A phenylalanine on a helix, close to a short strand, is the most distinctive residue of this site on an N-acetyltransferase from Enterobacteriaceae.

Target sequence: MVDKHEEITLPIVLSCNYQSDITYPGQKQFDCGNPVIDKFVRASLKKSVRNSDCAAKALIDRQSGELIGICTFTAYSLEKQRVSGVLQGSQPSEIGVVRLVMLGVARKYQKRGFGQDLLCDFFEHVKRIHQALPIKGVYL

Starting minibinder sequence: MEIIIELKDGEITFKIGNIPFFSDDPEVFAVLLDAWFKVSNGDKEKNEIFESDGDKYRVDVIKDDDGKVFASLEKLN

Structure prediction before any mutation:
Amino acid sequence: MVDKHEEITLPIVLSCNYQSDITYPGQKQFDCGNPVIDKFVRASLKKSVRNSDCAAKALIDRQSGELIGICTFTAYSLEKQRVSGVLQGSQPSEIGVVRLVMLGVARKYQKRGFGQDLLCDFFEHVKRIHQALPIKGVYL
Amino acid sequence: MEIIIELKDGEITFKIGNIPFFSDDPEVFAVLLDAWFKVSNGDKEKNEIFESDGDKYRVDVIKDDDGKVFASLEKLN
Repeated sequence: MVDKHEEITLPIVLSCNYQSDITYPGQKQFDCGNPVIDKFVRASLKKSVRNSDCAAKALIDRQSGELIGICTFTAYSLEKQRVSGVLQGSQPSEIGVVRLVMLGVARKYQKRGFGQDLLCDFFEHVKRIHQALPIKGVYL
Repeated sequence: MEIIIELKDGEITFKIGNIPFFSDDPEVFAVLLDAWFKVSNGDKEKNEIFESDGDKYRVDVIKDDDGKVFASLEKLN
């Protein structure tokens, strides 16, 4: 098991918003071991982002440009009844959230803490989204 | 089980349905959710002990026979 405090050599990585007009080396052969995620990343992610059906955070190997991992999310709305036991107090009838949909790290980069790195970057991104839009949080 | 991570006053607080847990450390949530996704996507269980900002934590995530995923996060001394 790999974490941030273990003494191992990690590739230099870049965290960025996935952009549909950029070609990311390795995306067409992305293999995280989950065939649903792999198929989506290979065949659908670019189009989904282009059409504003989802957004994504990406980790990139800075040296090679290769796609290390992906985290996808979308705008989502919940009826307040679905969260009555979680969110307290008076709530509007519809609750704005960010839905976290997929998380995948390519096999060759796994067990190095990159999934956690993606999620940390995603949460900082959600804080920035929260500054611009009235969302209550993240939904899974 | 539905997971909502609430944003309040620029801080992140973690809530899992009716299971109370609180932390304002995003790394703790990242470890928990990474484990959640791995179990949700195929693993039967995931457990791990980690440190963040000088504190130790235990994450346990399991999937029951009906496919429902349960998670716990405990701060260790």

That phenylalanine is target F123. All structures and binding effects here are computed, not measured. The 77-residue binder starts without a reliably modelled position on the target. Every change is made to the binder, and the partners named for a binder residue belong to the target.

## Trial 1

If we introduce A30->M and V31->S in the binder's helix, should we expect improvement?

Prediction: No, expect a decline. One side chain grows and the other turns polar, but neither design docks reliably, so contacts cannot explain the result. The starting design stays.

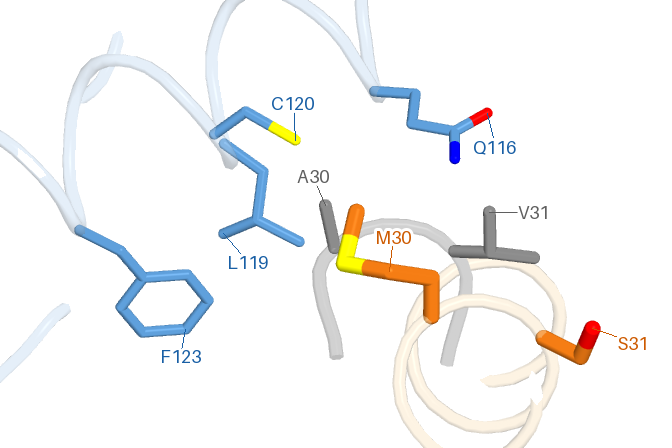
A30->M and V31->S near target Q116, L119, C120 and F123, with old side chains gray, new ones orange and target residues blue. Throughout, dashed lines are the polar contacts of just the one model drawn; the text follows the consensus of the predictions, so the two can differ.

## Trial 2

Does L33->N, in the same helix, raise binding?

Prediction: It doesn't; it lowers it. Again neither design settles into place. Trading a hydrophobic side chain for an amide may remove useful packing surface, and the change is dropped.

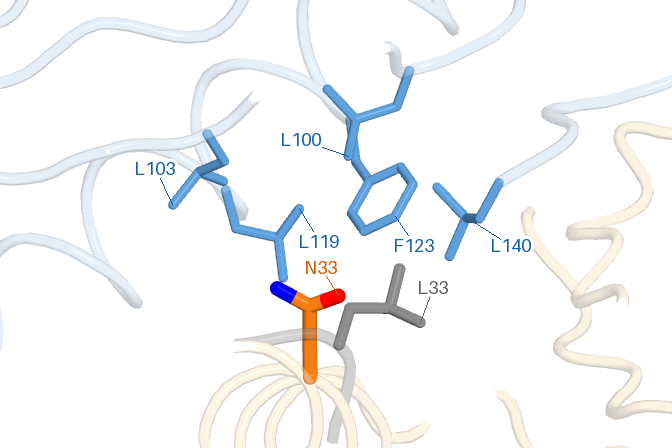
L33->N near target L100, L103, L119, F123 and L140.

## Trial 3

True or false: with I4->F in its first strand, the binder no longer binds as well as the best design so far.

Prediction: False; it binds better now. A well-defined complex appears, with F4 against target V83, V86, L87, I95, K136, G137 and Y139. The broad ring probably anchors the strand on this largely nonpolar patch. F4 is carried forward.

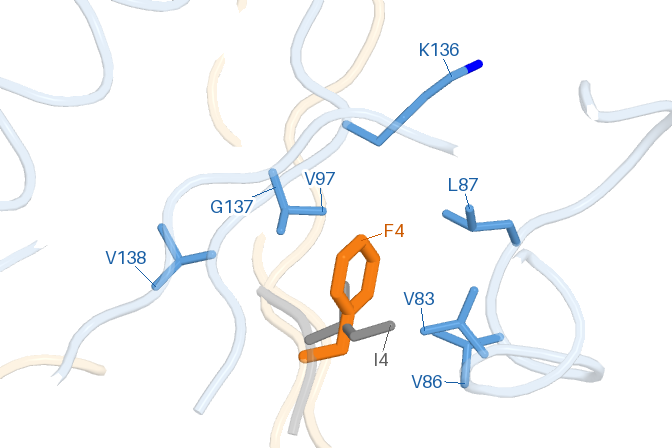
I4->F with target V83, V86, L87, V97, K136, G137 and V138.

## Trial 4

Should we expect improvement from I5->K in the first strand, N41->S in the helix and E48->P in the fourth strand?

Prediction: No, expect a large decline. Before the changes, I5 packs against F123 and pairs its backbone with V138, N41 hydrogen-bonds to target N34, and E48 grazes Q116. Afterward, no reliable placement remains. A charge beside F123 or a proline in a strand could each be responsible. All are dropped.

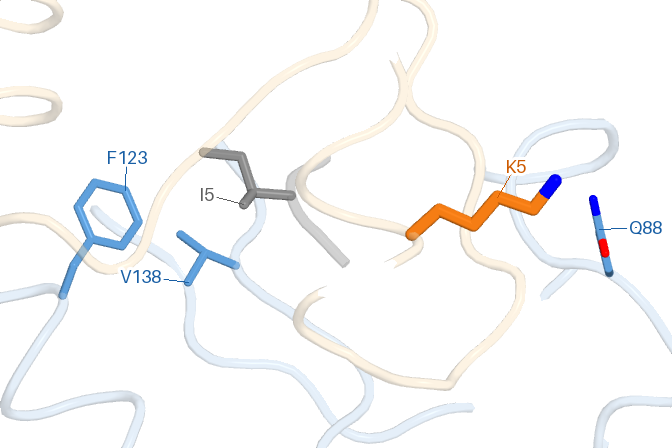
I5->K, laid onto the earlier design's pose, with target Q88, F123 and V138.

## Trial 5

Do I12->F in the second strand and P26->S in the helix raise binding?

Prediction: They do, greatly. I12 touches K127, whereas F12 also reaches F123. P26 only brushes the target helix, whereas the S26 hydroxyl hydrogen-bonds to E124. Binder D24 gains a backbone hydrogen bond to K127, and binder E48 bonds to Q116. Aromatic packing and polar pairing may both help, and both changes are kept.

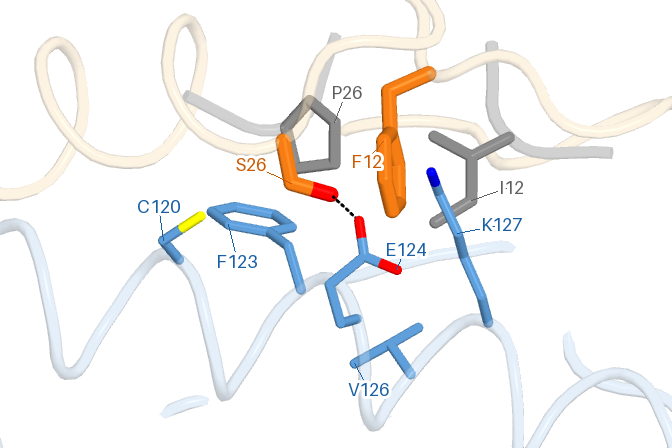
P26->S and I12->F with target C120, F123, E124, V126 and K127.

## Trial 6

True or false: L7->K, in the first strand, leaves binding weaker than in the best design so far.

Prediction: True, it binds far less well. L7 lies against V126, K127 and H130, and its backbone pairs with K136. With lysine, the binder has no dependable placement. A positive charge probably suits neither the nonpolar contact nor the nearby target lysines. L7 stays.

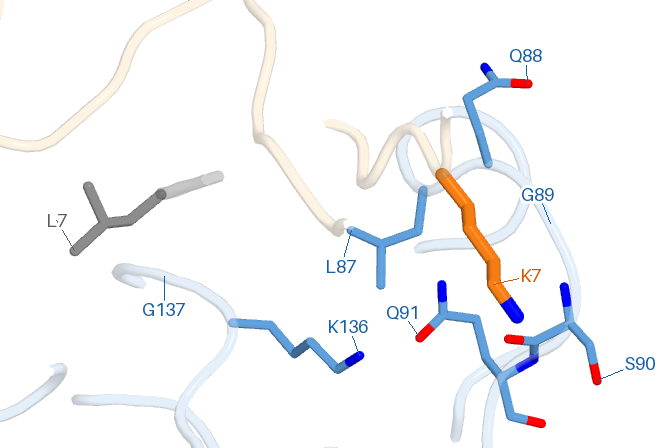
L7->K, laid onto the earlier design's pose, with target L87, Q88, G89, K136 and G137.

## Trial 7

If we introduce E2->K and K15->P, both in loops, should the binder improve?

Prediction: No, expect a steep decline. E2 forms a salt bridge with R82 and a hydrogen bond to Y139. K2 still touches Y139 but loses both bonds and brings its charge near R99. P15 gives up K15's contact with V86 and its hydrogen bond to the G85 backbone. Either change could be costly, and neither is kept.

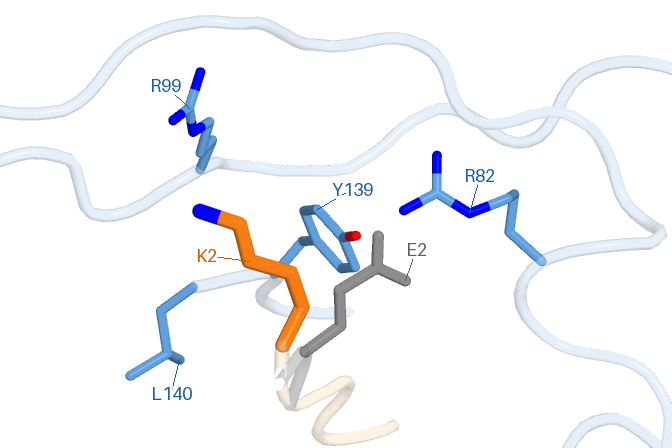
E2->K with target R82, R99, Y139 and L140.

## Trial 8

Do I5->V and E6->R, neighbors in the first strand, raise binding?

Prediction: They don't; they lower it sharply. The shorter V5 keeps the backbone bond to V138 but no longer reaches F123. R6 adds V86 to the L87 contact made by E6. Lost packing or the reversed charge may explain the decline, and the pair is dropped.

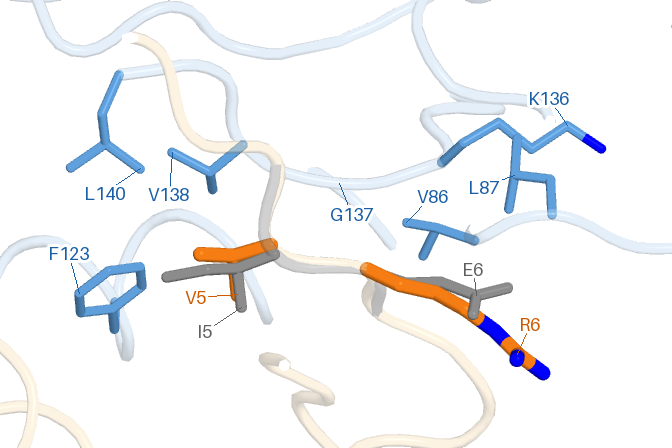
I5->V and E6->R with target V86, L87, F123, V138 and L140.

## Trial 9

True or false: with I3->L and E6->L in the first strand and L33->V in the helix, binding falls below the best design so far.

Prediction: False; it binds better. L3 keeps I3's packing and backbone bond with L140. L6 offers a nonpolar side chain to V86 and L87, where glutamate meets only L87. V33 adds L119 to L33's partners, F123 and L140. Binder F4 loses L87 and V97, but a better hydrophobic fit overall plausibly compensates. All three changes go forward.

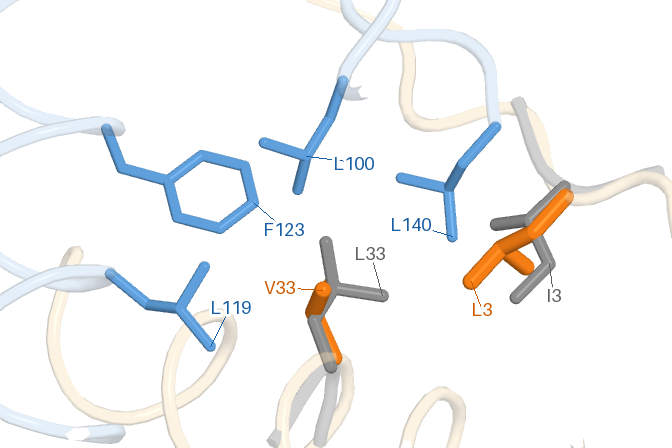
L33->V and I3->L with target L100, L119, F123 and L140.

## Trial 10

Should we expect the binder to improve with E2->D, in its opening loop?

Prediction: No, expect no meaningful change. The shorter acid preserves the R82 salt bridge and Y139 packing, and hydrogen-bonds to Y139, while binder V33 loses L140. Charge seems to matter more than length here. E2 stays.

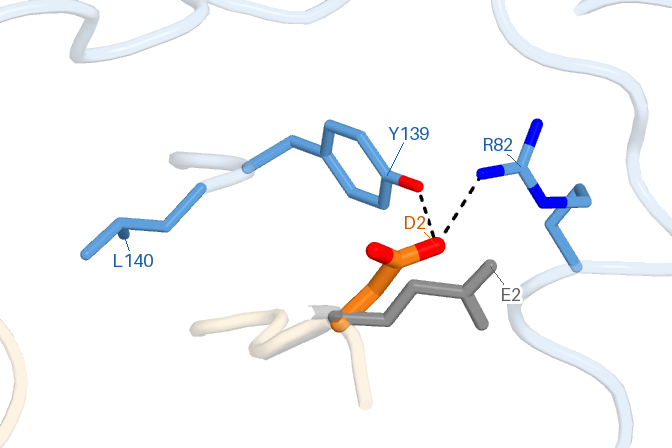
E2->D with target R82, Y139 and L140.

## Trial 11

Do F21->V in the third strand and E27->R in the helix raise binding?

Prediction: They do. Position 21 makes no lasting target contact with either residue. E27 only skims C120, whereas R27 packs against it and forms a salt bridge with D117. Binder N41 also bonds to target N34. The new charge pairing is the likelier cause, though it is not tested alone. Both changes are kept.

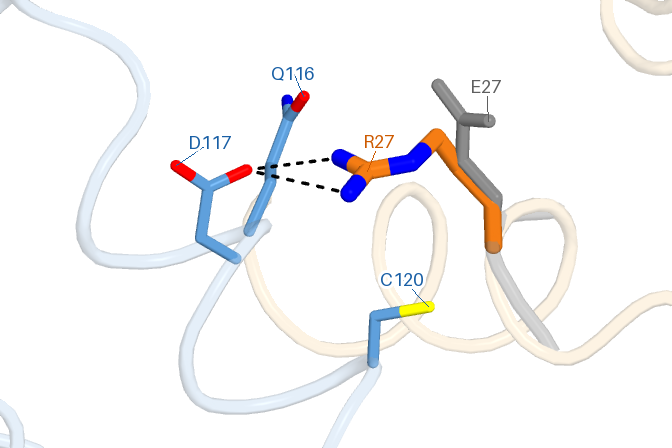
E27->R with target Q116, D117 and C120.

## Trial 12

True or false: A30->M in the helix and E48->K in the fourth strand weaken binding relative to the best design so far.

Prediction: True, it binds much less well. M30 meets L119 and C120 just as alanine does, while K48 loses E48's hydrogen bond to Q116. Binder D24 and S26 also lose their bonds to K127 and E124, perhaps because methionine crowds the helices. Neither change is kept.

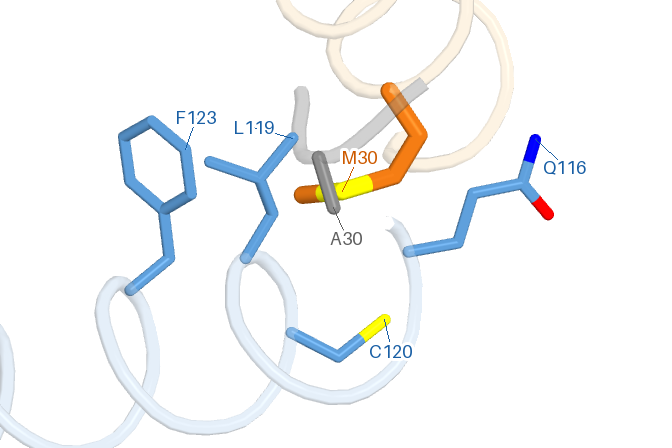
A30->M with target Q116, L119, C120 and F123.

## Trial 13

If we introduce I5->L in the first strand, should we expect improvement?

Prediction: No, expect about the same binding. Leucine, like isoleucine, reaches F123 and keeps the backbone bond to V138. Two hydrophobic side chains of equal size appear interchangeable here, and I5 stays.

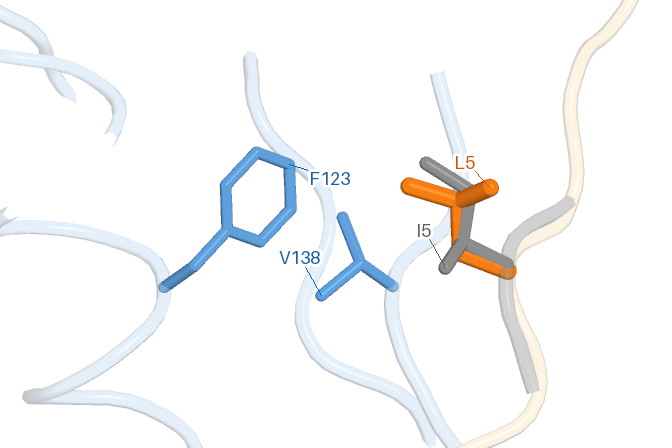
I5->L with target F123 and V138.

## Trial 14

Do F12->D in the second strand and V31->A in the helix raise binding?

Prediction: They don't; binding drops greatly. D12 still touches K127 but loses F123, and A31 barely reaches Q116, where V31 packs. Binder R27's salt bridge and N41's hydrogen bond also disappear. An acid beside K127 apparently cannot offset these losses. Both changes are dropped.

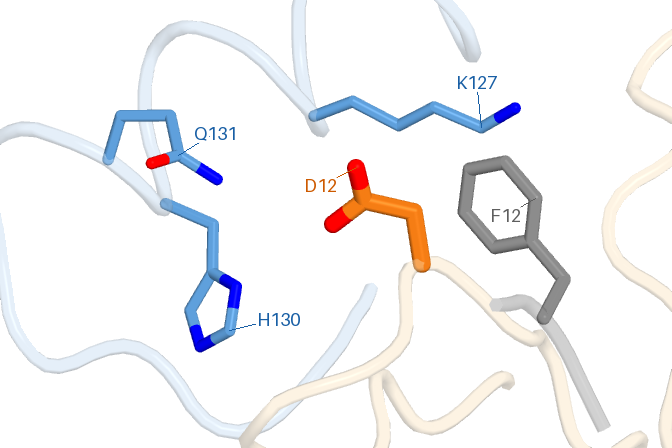
F12->D, with the old binder laid onto the new pose, near target K127, H130 and Q131.

## Trial 15

True or false: with F12->W in the second strand and S26->A and V33->Y in the helix, the binder falls behind the best design so far.

Prediction: True, and by a wide margin. W12 touches V126, K127 and V138, and Y33 touches L119 and L140, but both give up F123. A26 keeps serine's packing but cannot hydrogen-bond to E124. Binder F4 also loses V86, K136 and G137, suggesting that the larger rings disturb the fit. None is kept.

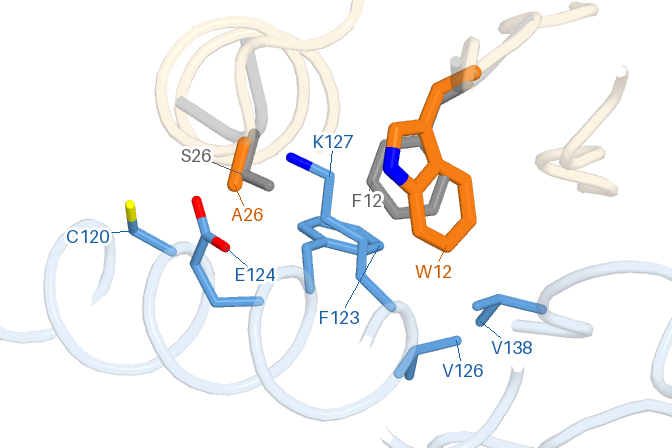
F12->W and S26->A with target C120, F123, E124, V126, K127 and V138.

## Trial 16

Should we expect improvement from L7->E in the first strand with R27->E and F29->L in the helix?

Prediction: No, expect a large decline. E7 hydrogen-bonds to H130 but gives up leucine's packing and backbone bond to K136. E27 loses the D117 salt bridge, while L29 still meets F123. The binder shifts, and its L3 separates from L140. Loosened strand pairing and lost charge pairing probably both contribute. All are dropped.

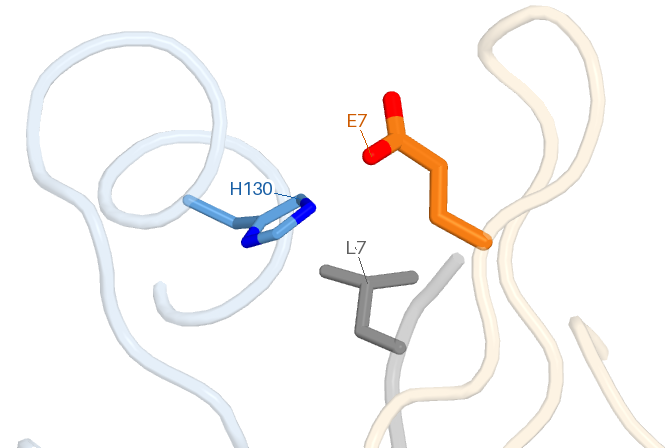
L7->E, with the old binder laid onto the new pose, beside target H130.

## Trial 17

Do F4->Q and F12->V, in the first and second strands, raise binding?

Prediction: They don't; they lower it greatly. Polar Q4 only brushes the patch that F4 covers, and the small V12 holds neither F123 nor K127. Binder E2 also loses its R82 salt bridge. Removing both rings probably strips away too much packing, so the phenylalanines stay.

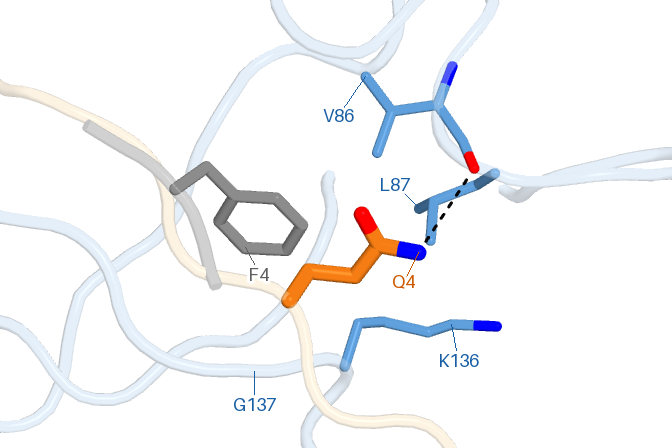
F4->Q, with the old binder laid onto the new pose, near target V86, L87, K136 and G137.

## Trial 18

True or false: I5->M and L7->R, in the first strand, leave binding weaker than in the best design so far.

Prediction: True, it binds less well. M5 leaves F123 and V138 for V86, L87 and K136, and R7 has no lasting contact. Binder L6 takes over L7's contact with H130 and backbone bond to K136, while L3 loses L140. The strand appears to slip out of register, perhaps to keep arginine out of the interface. Neither change is kept.

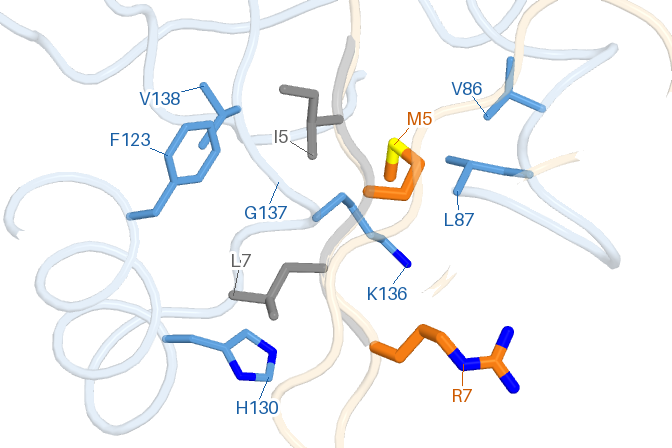
I5->M and L7->R with target V86, L87, F123, H130, K136 and V138.

## Trial 19

If we introduce I5->L in the first strand and A30->V in the helix, should the binder improve?

Prediction: No, expect a large decline. L5 keeps isoleucine's contacts, and V30 adds Q116 and F123 to alanine's. However, binder D24 loses its bond to K127, S26 its packing on E124, and R27 its salt bridge. Since I5->L alone is predicted to be neutral, valine is the likely cause, perhaps wedging the helices apart. Both are dropped.

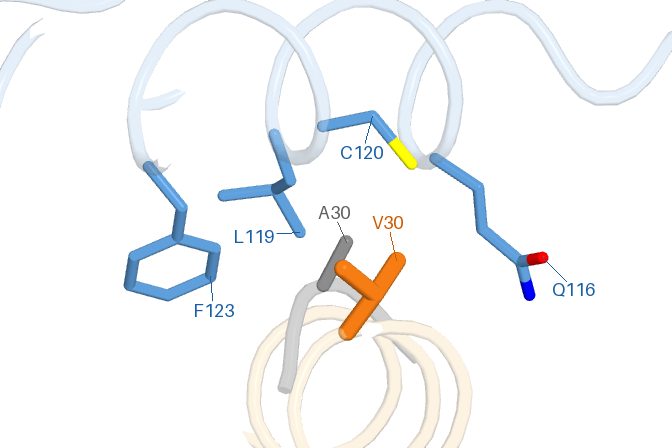
A30->V with target Q116, L119, C120 and F123.

## What the predictions favor

The best design overall comes from trial 11 and is predicted to bind far better than the start, with a well-defined interface. It carries I3->L, I4->F, E6->L, I12->F, F21->V, P26->S, E27->R and L33->V.

Final sequence: MELFILLKDGEFTFKIGNIPVFSDDSRVFAVLVDAWFKVSNGDKEKNEIFESDGDKYRVDVIKDDDGKVFASLEKLN

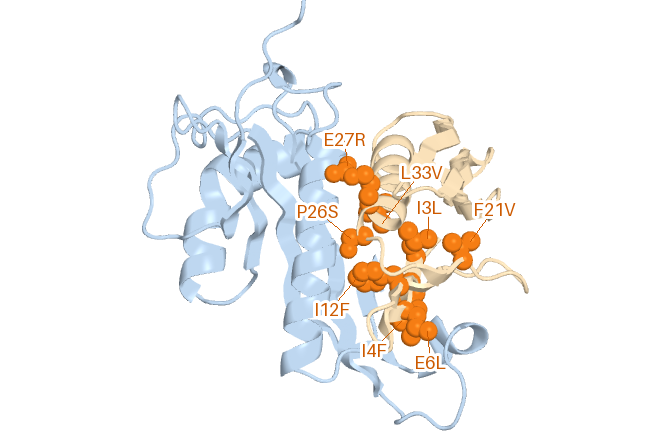
The final complex, with the target pale blue, the binder pale orange and side chains that differ from the start as orange spheres.

The predictions favor a binder strand whose positions 3, 5 and 7 pair by backbone with target L140, V138 and K136. Its side chains should be hydrophobic, notably phenylalanine at 4 for the patch around V83, V86 and Y139, isoleucine or leucine at 5, and leucine at 7.

Target F123 is best surrounded by nonpolar groups, here binder I5, F12, F29 and V33, with a small alanine at binder position 30 against L119 and C120. Around that core, the models favor an acid at binder position 2 for R82, serine at 26 for E124, arginine at 27 for D117 and glutamate at 48 for Q116.

They disfavor charge at binder position 7, extra bulk at 30, replacing either phenylalanine at 4 or 12, and reversing the charges at 2, 27 or 48. Most of these preferences rest on combined changes. The clearest evidence from single changes supports F4, warns against lysine at 7 and asparagine at 33, and allows aspartate at 2 and leucine at 5.